Target, a DUF1573 domain-containing protein from Saprospiraceae: MKIGPVKFGDVEEYTIEFTNTGKNDFKIFHLEGGCICTEPTDWSRGAVKPGEKGFIKFKFDSAQAKVDPAYSSSLNIYGNVPDDMIIYDIEANVTK

Starting antibody Fv: VH: QITLKESGPTLVKPTQTLTLTCTFSGFSLATTPGMDSWIRQPPGKALEWLASILLPDLKFYNPSLKSRLTVTKDTSKNQVVLTMTNMDPVDTATYYCARLELYALAYWGQGTLVTVSS VL: DIQMTQSPSSLSTSVGDRVTITCRASQDIYKFLAWYQQKPGKAPKLLIYDASNLQSGVASRFSGSGSGTDFTFTISSLQPEDVATYFCQQDLKLPLTFGQGTKLEIK

Modelled complex:
Amino acid sequence: MKIGPVKFGDVEEYTIEFTNTGKNDFKIFHLEGGCICTEPTDWSRGAVKPGEKGFIKFKFDSAQAKVDPAYSSSLNIYGNVPDDMIIYDIEANVTK
Amino acid sequence: QITLKESGPTLVKPTQTLTLTCTFSGFSLATTPGMDSWIRQPPGKALEWLASILLPDLKFYNPSLKSRLTVTKDTSKNQVVLTMTNMDPVDTATYYCARLELYALAYWGQGTLVTVSS
Amino acid sequence: DIQMTQSPSSLSTSVGDRVTITCRASQDIYKFLAWYQQKPGKAPKLLIYDASNLQSGVASRFSGSGSGTDFTFTISSLQPEDVATYFCQQDLKLPLTFGQGTKLEIK
């Protein structure tokens, strides 16, 4: 996911919508940001059935990042998935 | 058939450390994702959540008890272990392990009563 | 922390009666509420998840409703085997928190 431009020092909120394209119910047990700049704030708490949509909300605090047109961050999604976790990449355009 | 069973001492003296083991049967912890919790119930009182563990390095503790609690998950033994330090008579309760896979705590052990007394 | 307030604390009624138990959360928990049955000396048994969904293998006389902060658990026609304590639990956030329970007895 690409976000921004975000002026350094600003905090902005984003929503990821997703669809469960698998055959099984999808459960998110926990979310963590890959850095302190990225804070999960809410997500689909119940299981997401095949074909249903879920969501993840997060804040990006650019003061905890750097001015960079392509600042790299992530969300670590802990769920009932192979390898226990999905890393969801976020690229932020952080401006002066 | 998925079963959970708590094991450990039933009588503990004040200040001692309690260690309880939850043993899972009917499936493999290594291959079946789930959040495993320790929950206690003092006689005649409400259930109280103590700790949860999803992965060996992803653990959550009741903030009021965090300094006294350690939870571990050993998928090779199909076990989750709770350690609680500095036991006190107010900690007398039935201790349960329980598991969340998709919807609420669908799997519970039978519980083990732990009495803390001189 | 999310506090769960359950009422009544005890209830005595007759076989065949409709039983209603309520649970109130101190903040919005959407639909993320579970109901459990606990018989004396036994582990809790999950009856209802996500406020209104019946767990597999649970009798159809049990039901739940509500969202937000106010939730209701109903037994449509009380049976002798339903003598137990019933309690709610929010599963939105850690710490997990539970209602104090409603002790259900038959007159």

Antibody residues carry the prefixes H: (heavy) and L: (light), target residues carry none, and numbering is sequential along each chain. The site combined strand residues Phe29, His30 and Tyr78 with polar loops bearing Asp25, Arg45, Asn80 and Asp84. Initially, CDR-H1 and CDR-H2 covered the aromatic patch, CDR-H3 reached Asp25, and the light chain lay against Arg45. All structures and outcomes were computed predictions, and none was measured in a laboratory.

## Step 1

With H:Leu54 to Tyr and H:Tyr103 to Leu, the design ranked worse than the start. H:Tyr54 kept Phe29 but exchanged Tyr78 for Asn80. H:Leu103 gave up hydrogen bonds to Asp25 and Lys49, bonding instead to Arg45 through its backbone. The pose shifted, and either mutation could have been responsible.

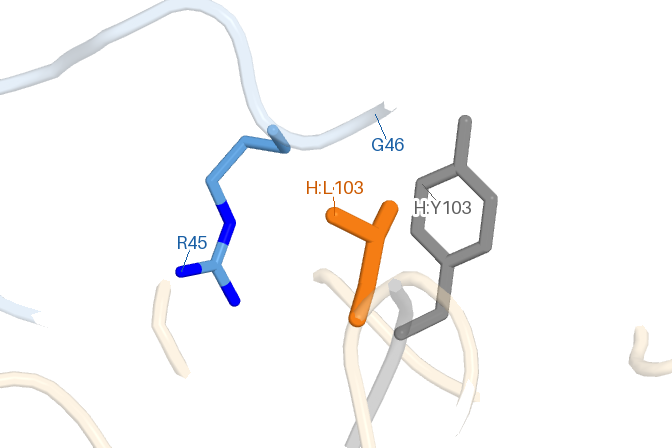
H:Tyr103 to Leu near Arg45 and Gly46, with the old binder laid onto the new pose (old side chain gray, new orange, target residues blue). The close-ups each come from a single predicted structure, whose polar contacts are dashed; a bond that most other predictions lack is treated as absent in the text.

## Step 2

H:Glu101 to Thr with L:Leu92 to Trp weakened the modelled interaction. Threonine, like glutamate, only grazed Lys27 and Phe29. Tryptophan retained the Arg45 contacts and added packing on Asp42 as the antibody moved. These contacts did not explain the decline.

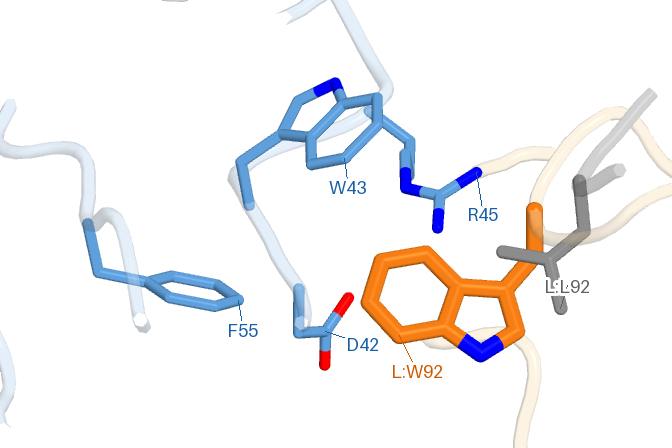
L:Leu92 to Trp beside Asp42, Trp43, Arg45 and Phe55.

## Step 3

After H:Met35 to Ile and H:Leu100 to Met, the modelled interface deteriorated. Position 35 still packed against Phe29 and position 100 still brushed it. However, the pose changed and the CDR-H2 leucines lost contacts with Tyr78 and His30, suggesting that shape mattered as well as hydrophobicity.

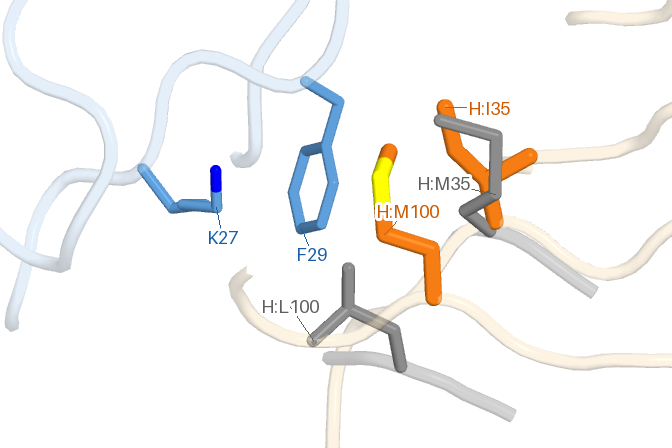
H:Met35 to Ile and H:Leu100 to Met near Lys27 and Phe29.

## Step 4

L:Leu92 to Thr left the ranking about level and was not kept. The smaller side chain stopped packing against Arg45, but the backbone hydrogen bond, which needs no particular side chain, survived.

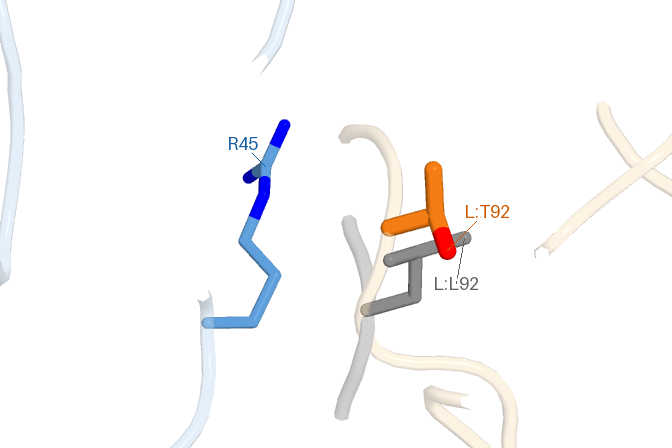
L:Leu92 to Thr beside Arg45.

## Step 5

L:Phe32 to Gln made little difference to the modelled interface and was set aside. Glutamine lay against Arg45 as phenylalanine had, so this contact apparently did not require an aromatic ring.

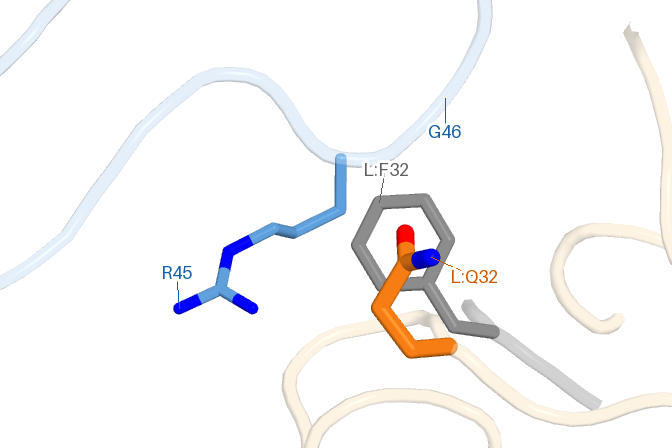
L:Phe32 to Gln near Arg45 and Gly46.

## Step 6

The H:Pro33 to Gln variant ranked worse. Glutamine stayed against Asn80 and formed hydrogen bonds to Asp84 and the Val81 backbone, but lost proline's packing on Phe29. Polar groups must shed water to pair, which may explain why the new bonds did not compensate.

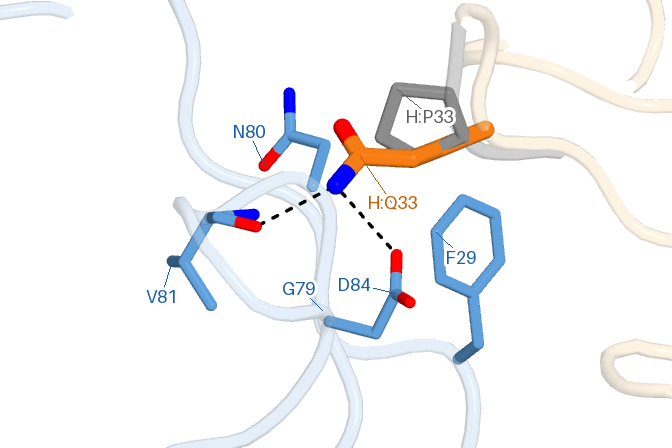
H:Pro33 to Gln among Phe29, Asn80, Val81 and Asp84.

## Step 7

H:Gly34 to Leu made the modelled interaction much weaker. Leucine packed against Phe29, which glycine had scarcely reached, but the antibody shifted. H:Pro33 lost Phe29, H:Leu54 lost Tyr78, and L:Leu92 lost its hydrogen bond to Arg45. The loop probably needed glycine's small size or backbone freedom.

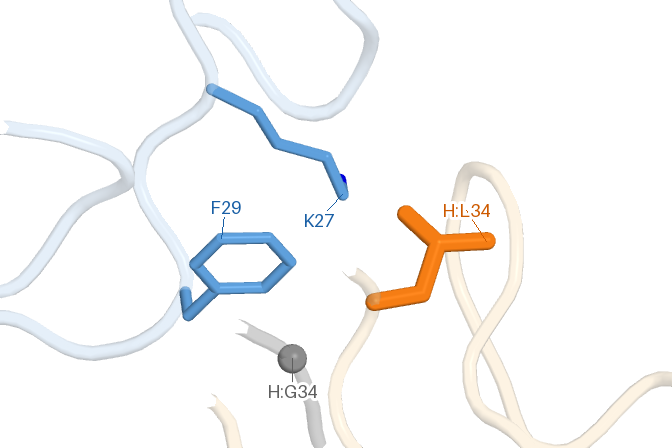
H:Gly34 to Leu near Lys27 and Phe29.

## Step 8

With H:Met35 to Ala and H:Phe60 to Ser, the modelled interface deteriorated sharply. Alanine retained only a trace of methionine's contact with Phe29, and serine lost the packing on His30. The pose also moved. Stripping hydrophobic cover from the aromatic patch was the likely cost, although the two mutations were not tested separately.

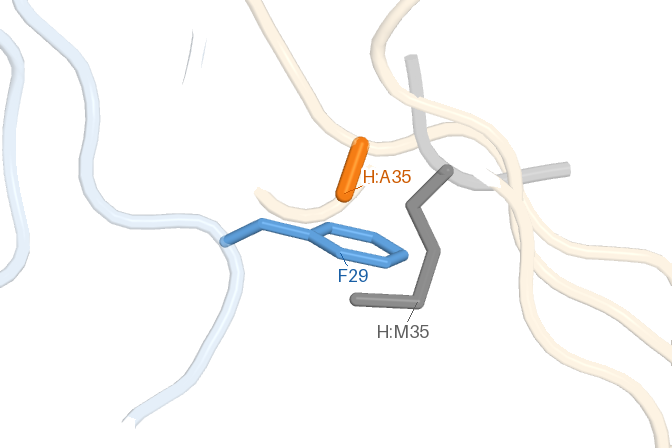
H:Met35 to Ala beside Phe29.

## Step 9

L:Leu92 to Tyr ranked about the same as the start and was not retained. Tyrosine reproduced leucine's packing and backbone hydrogen bond with Arg45, and its ring brought no evident advantage.

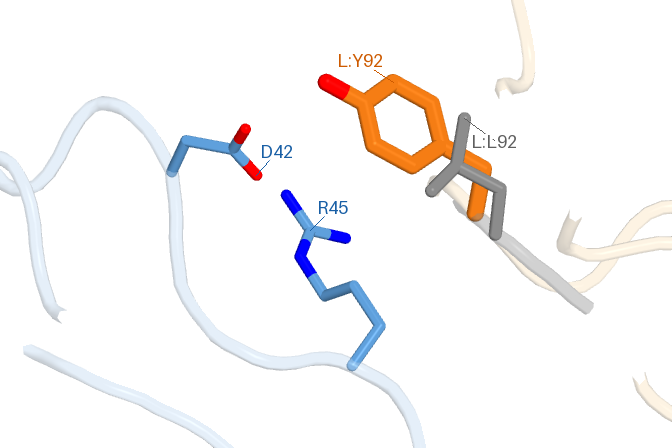
L:Leu92 to Tyr near Asp42 and Arg45.

## Step 10

H:Pro33 to Leu left the modelled interaction about as strong, so the start remained the best design so far. Unlike glutamine, leucine preserved packing on both Phe29 and Asn80. In the altered pose, H:Phe60 took over the Tyr78 contact from H:Leu54 and H:Leu55.

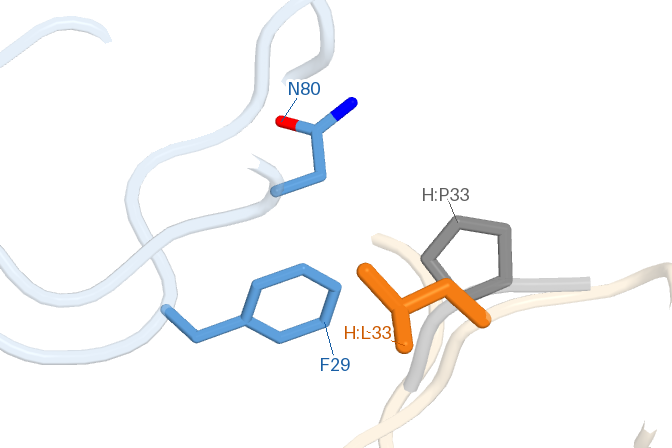
H:Pro33 to Leu near Phe29 and Asn80, with the old binder laid onto the new pose.

## Step 11

H:Pro33 to Tyr with H:Glu101 to Tyr improved the modelled interface, and both mutations were carried forward. H:Tyr33 kept Asn80 but not Phe29, while H:Tyr101 made no lasting contact where glutamate had grazed Lys27 and Phe29. As the antibody resettled, H:Phe60 gained Tyr78, H:Leu100 packed on Phe29, and the H:Leu102 backbone bonded to Lys27. These gains may have outweighed contacts lost elsewhere, but neither mutation could be credited alone.

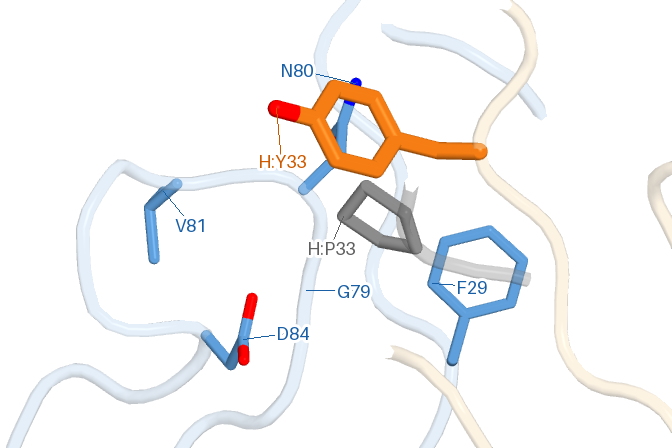
H:Pro33 to Tyr among Phe29, Asn80, Val81 and Asp84.

## Step 12

H:Met35 to Asn with H:Leu55 to His ranked worse than the best design so far, from step 11. Histidine kept leucine's packing on Asp84 and added a hydrogen bond. Asparagine still met Phe29, but H:Phe60 lost His30. A polar amide may have suited the Phe29 ring less well than methionine, though its effect was not isolated.

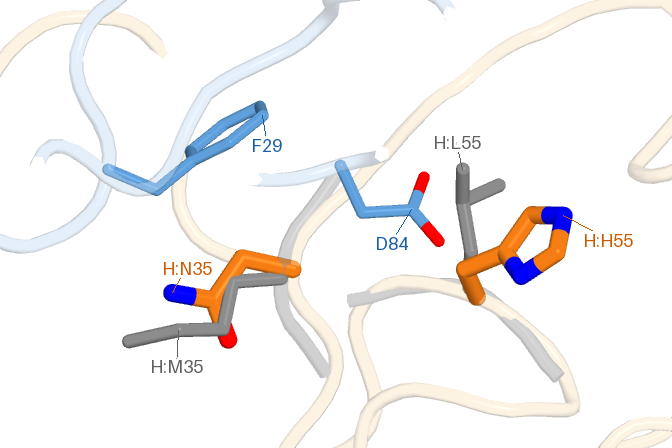
H:Leu55 to His and H:Met35 to Asn with Asp84 and Phe29.

## Step 13

Following H:Leu54 to Tyr and H:Leu55 to Lys, the modelled interaction became far weaker. Lysine added a salt bridge with Asp84 and a hydrogen bond to the Val81 backbone. H:Tyr54 again traded Tyr78 for Asn80, and H:Leu100 came away from Phe29. Together with step 1, this suggested that tyrosine fitted poorly at position 54, although it was never tried alone.

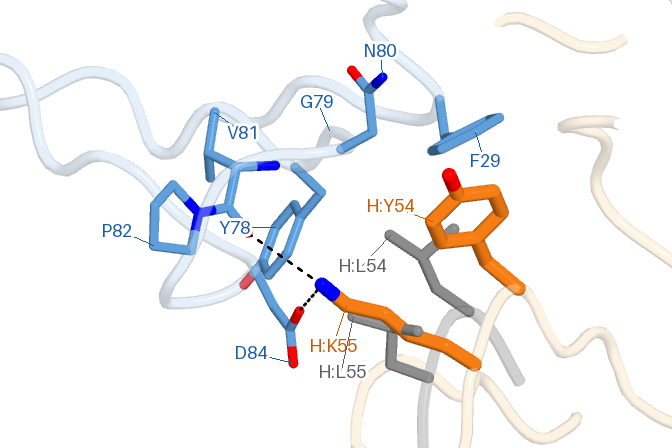
H:Leu54 to Tyr and H:Leu55 to Lys among Phe29, Tyr78, Asn80, Val81 and Asp84.

## Step 14

L:Asp91 to Glu caused the modelled interface to deteriorate. Both acids formed a salt bridge with Arg45, so the contacts offered no explanation. The extra methylene may have made the geometry less favorable.

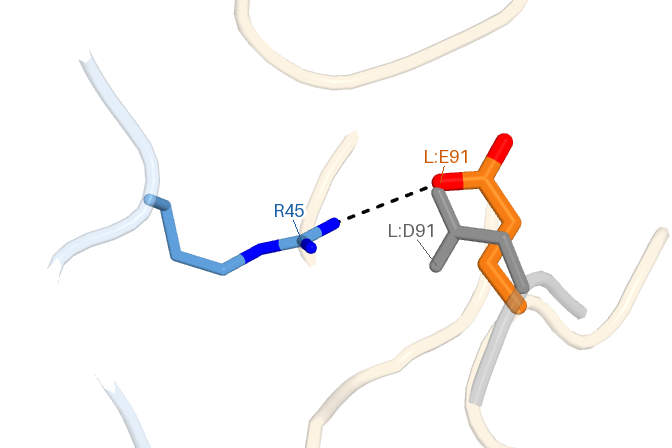
L:Asp91 to Glu beside Arg45.

## Step 15

H:Pro56 to Ala ranked better and joined the best design so far. Proline had made no stable contact, whereas alanine packed against Asp83 and Asp84 and formed a backbone hydrogen bond to Asp84. The H:Asp57 backbone also bonded to Asp84, while H:Leu55 released it. Replacing proline frees a backbone NH, which plausibly let the loop engage this acidic residue.

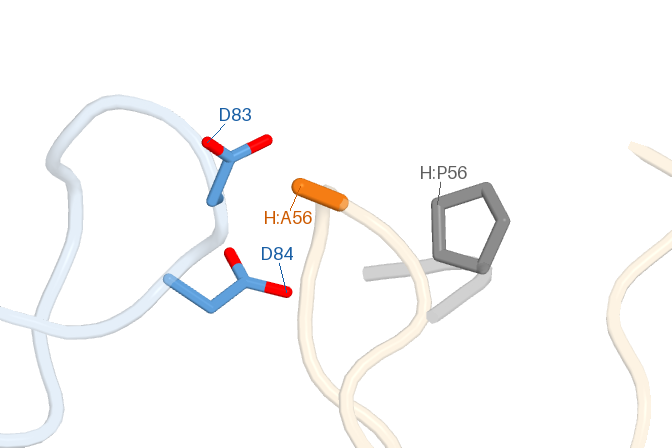
H:Pro56 to Ala near Asp83 and Asp84, with the old binder laid onto the new pose.

## Step 16

H:Gly34 to Asn with H:Leu102 to Val weakened the modelled interaction relative to step 15. Position 34 still only skimmed Phe29, and valine kept the backbone hydrogen bond to Lys27. The contacts left the result unexplained, though it agreed with the preference for glycine suggested by step 7.

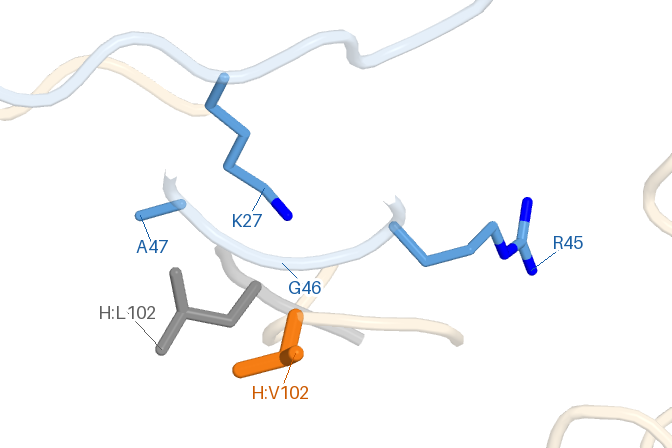
H:Leu102 to Val near Lys27, Arg45, Gly46 and Ala47.

## Step 17

With H:Ala56 to His and L:Asp91 to Trp, the design ranked far worse. Histidine kept alanine's contacts and added hydrogen bonds to Asp84 and the Val81 backbone. Tryptophan packed on Trp43 but removed the salt bridge with Arg45, which now lay near the positively charged L:Lys31. H:Met35 and H:Leu54 also lost Phe29. Poorer charge pairing and packing probably both contributed, but the mutations' effects could not be separated.

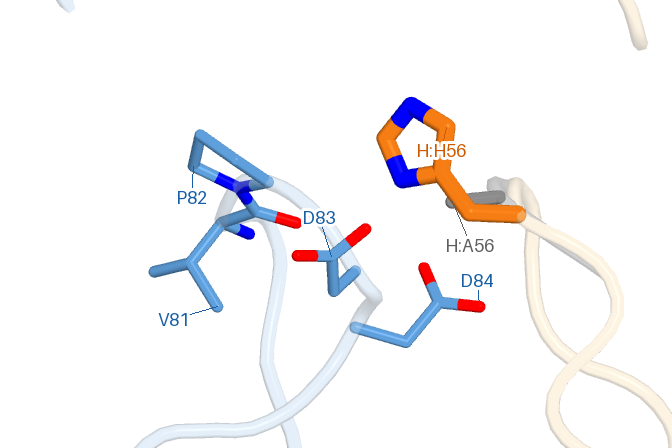
H:Ala56 to His beside Val81, Pro82, Asp83 and Asp84.

## Overall best design

The step 15 design was the best overall: VH: QITLKESGPTLVKPTQTLTLTCTFSGFSLATTYGMDSWIRQPPGKALEWLASILLADLKFYNPSLKSRLTVTKDTSKNQVVLTMTNMDPVDTATYYCARLYLYALAYWGQGTLVTVSS VL: DIQMTQSPSSLSTSVGDRVTITCRASQDIYKFLAWYQQKPGKAPKLLIYDASNLQSGVASRFSGSGSGTDFTFTISSLQPEDVATYFCQQDLKLPLTFGQGTKLEIK

It carried H:Pro33 to Tyr, H:Pro56 to Ala and H:Glu101 to Tyr. It ranked far better than the start, and its interface was predicted with confidence.

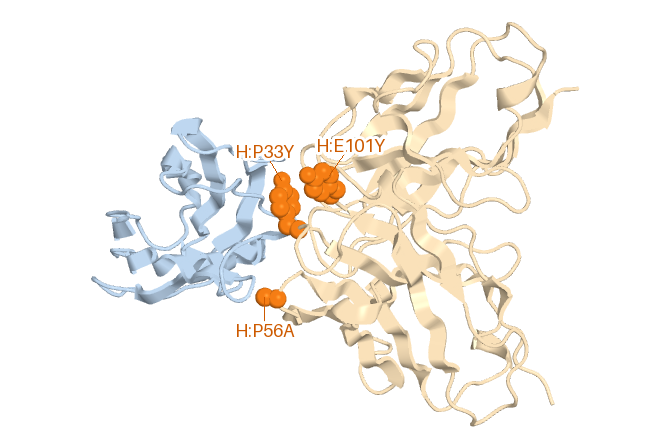
The final complex, with the target pale blue, the binder pale orange and side chains that differ from the start as orange spheres.

The predictions favored hydrophobic cover on the aromatic patch: H:Met35, H:Leu54 and H:Leu100 on Phe29, H:Leu58 on Tyr78, and H:Phe60 on His30 and Tyr78. In the final model, H:Tyr33 also packed on Asp25, Lys27, Phe29 and Asn80 and hydrogen-bonded to Asp25. Near Asp84, they favored a small residue with a free backbone NH at heavy position 56, with the backbones of positions 56 to 58 supplying hydrogen bonds. Arg45 was best met by the short acids L:Asp50 and L:Asp91, while light position 32 tolerated glutamine and position 92 threonine or tyrosine.

The predictions argued against enlarging H:Gly34, lengthening L:Asp91 or placing glutamine at heavy position 33. On evidence from paired mutations only, they also disfavored replacing H:Met35, shrinking H:Phe60, putting tyrosine at heavy position 54 and removing the charge of L:Asp91. Every variant that added a side-chain hydrogen bond or salt bridge to Asp84 also lost packing on the aromatic patch and ranked worse, so the favored binder kept that patch covered and reached Asp84 through its backbone.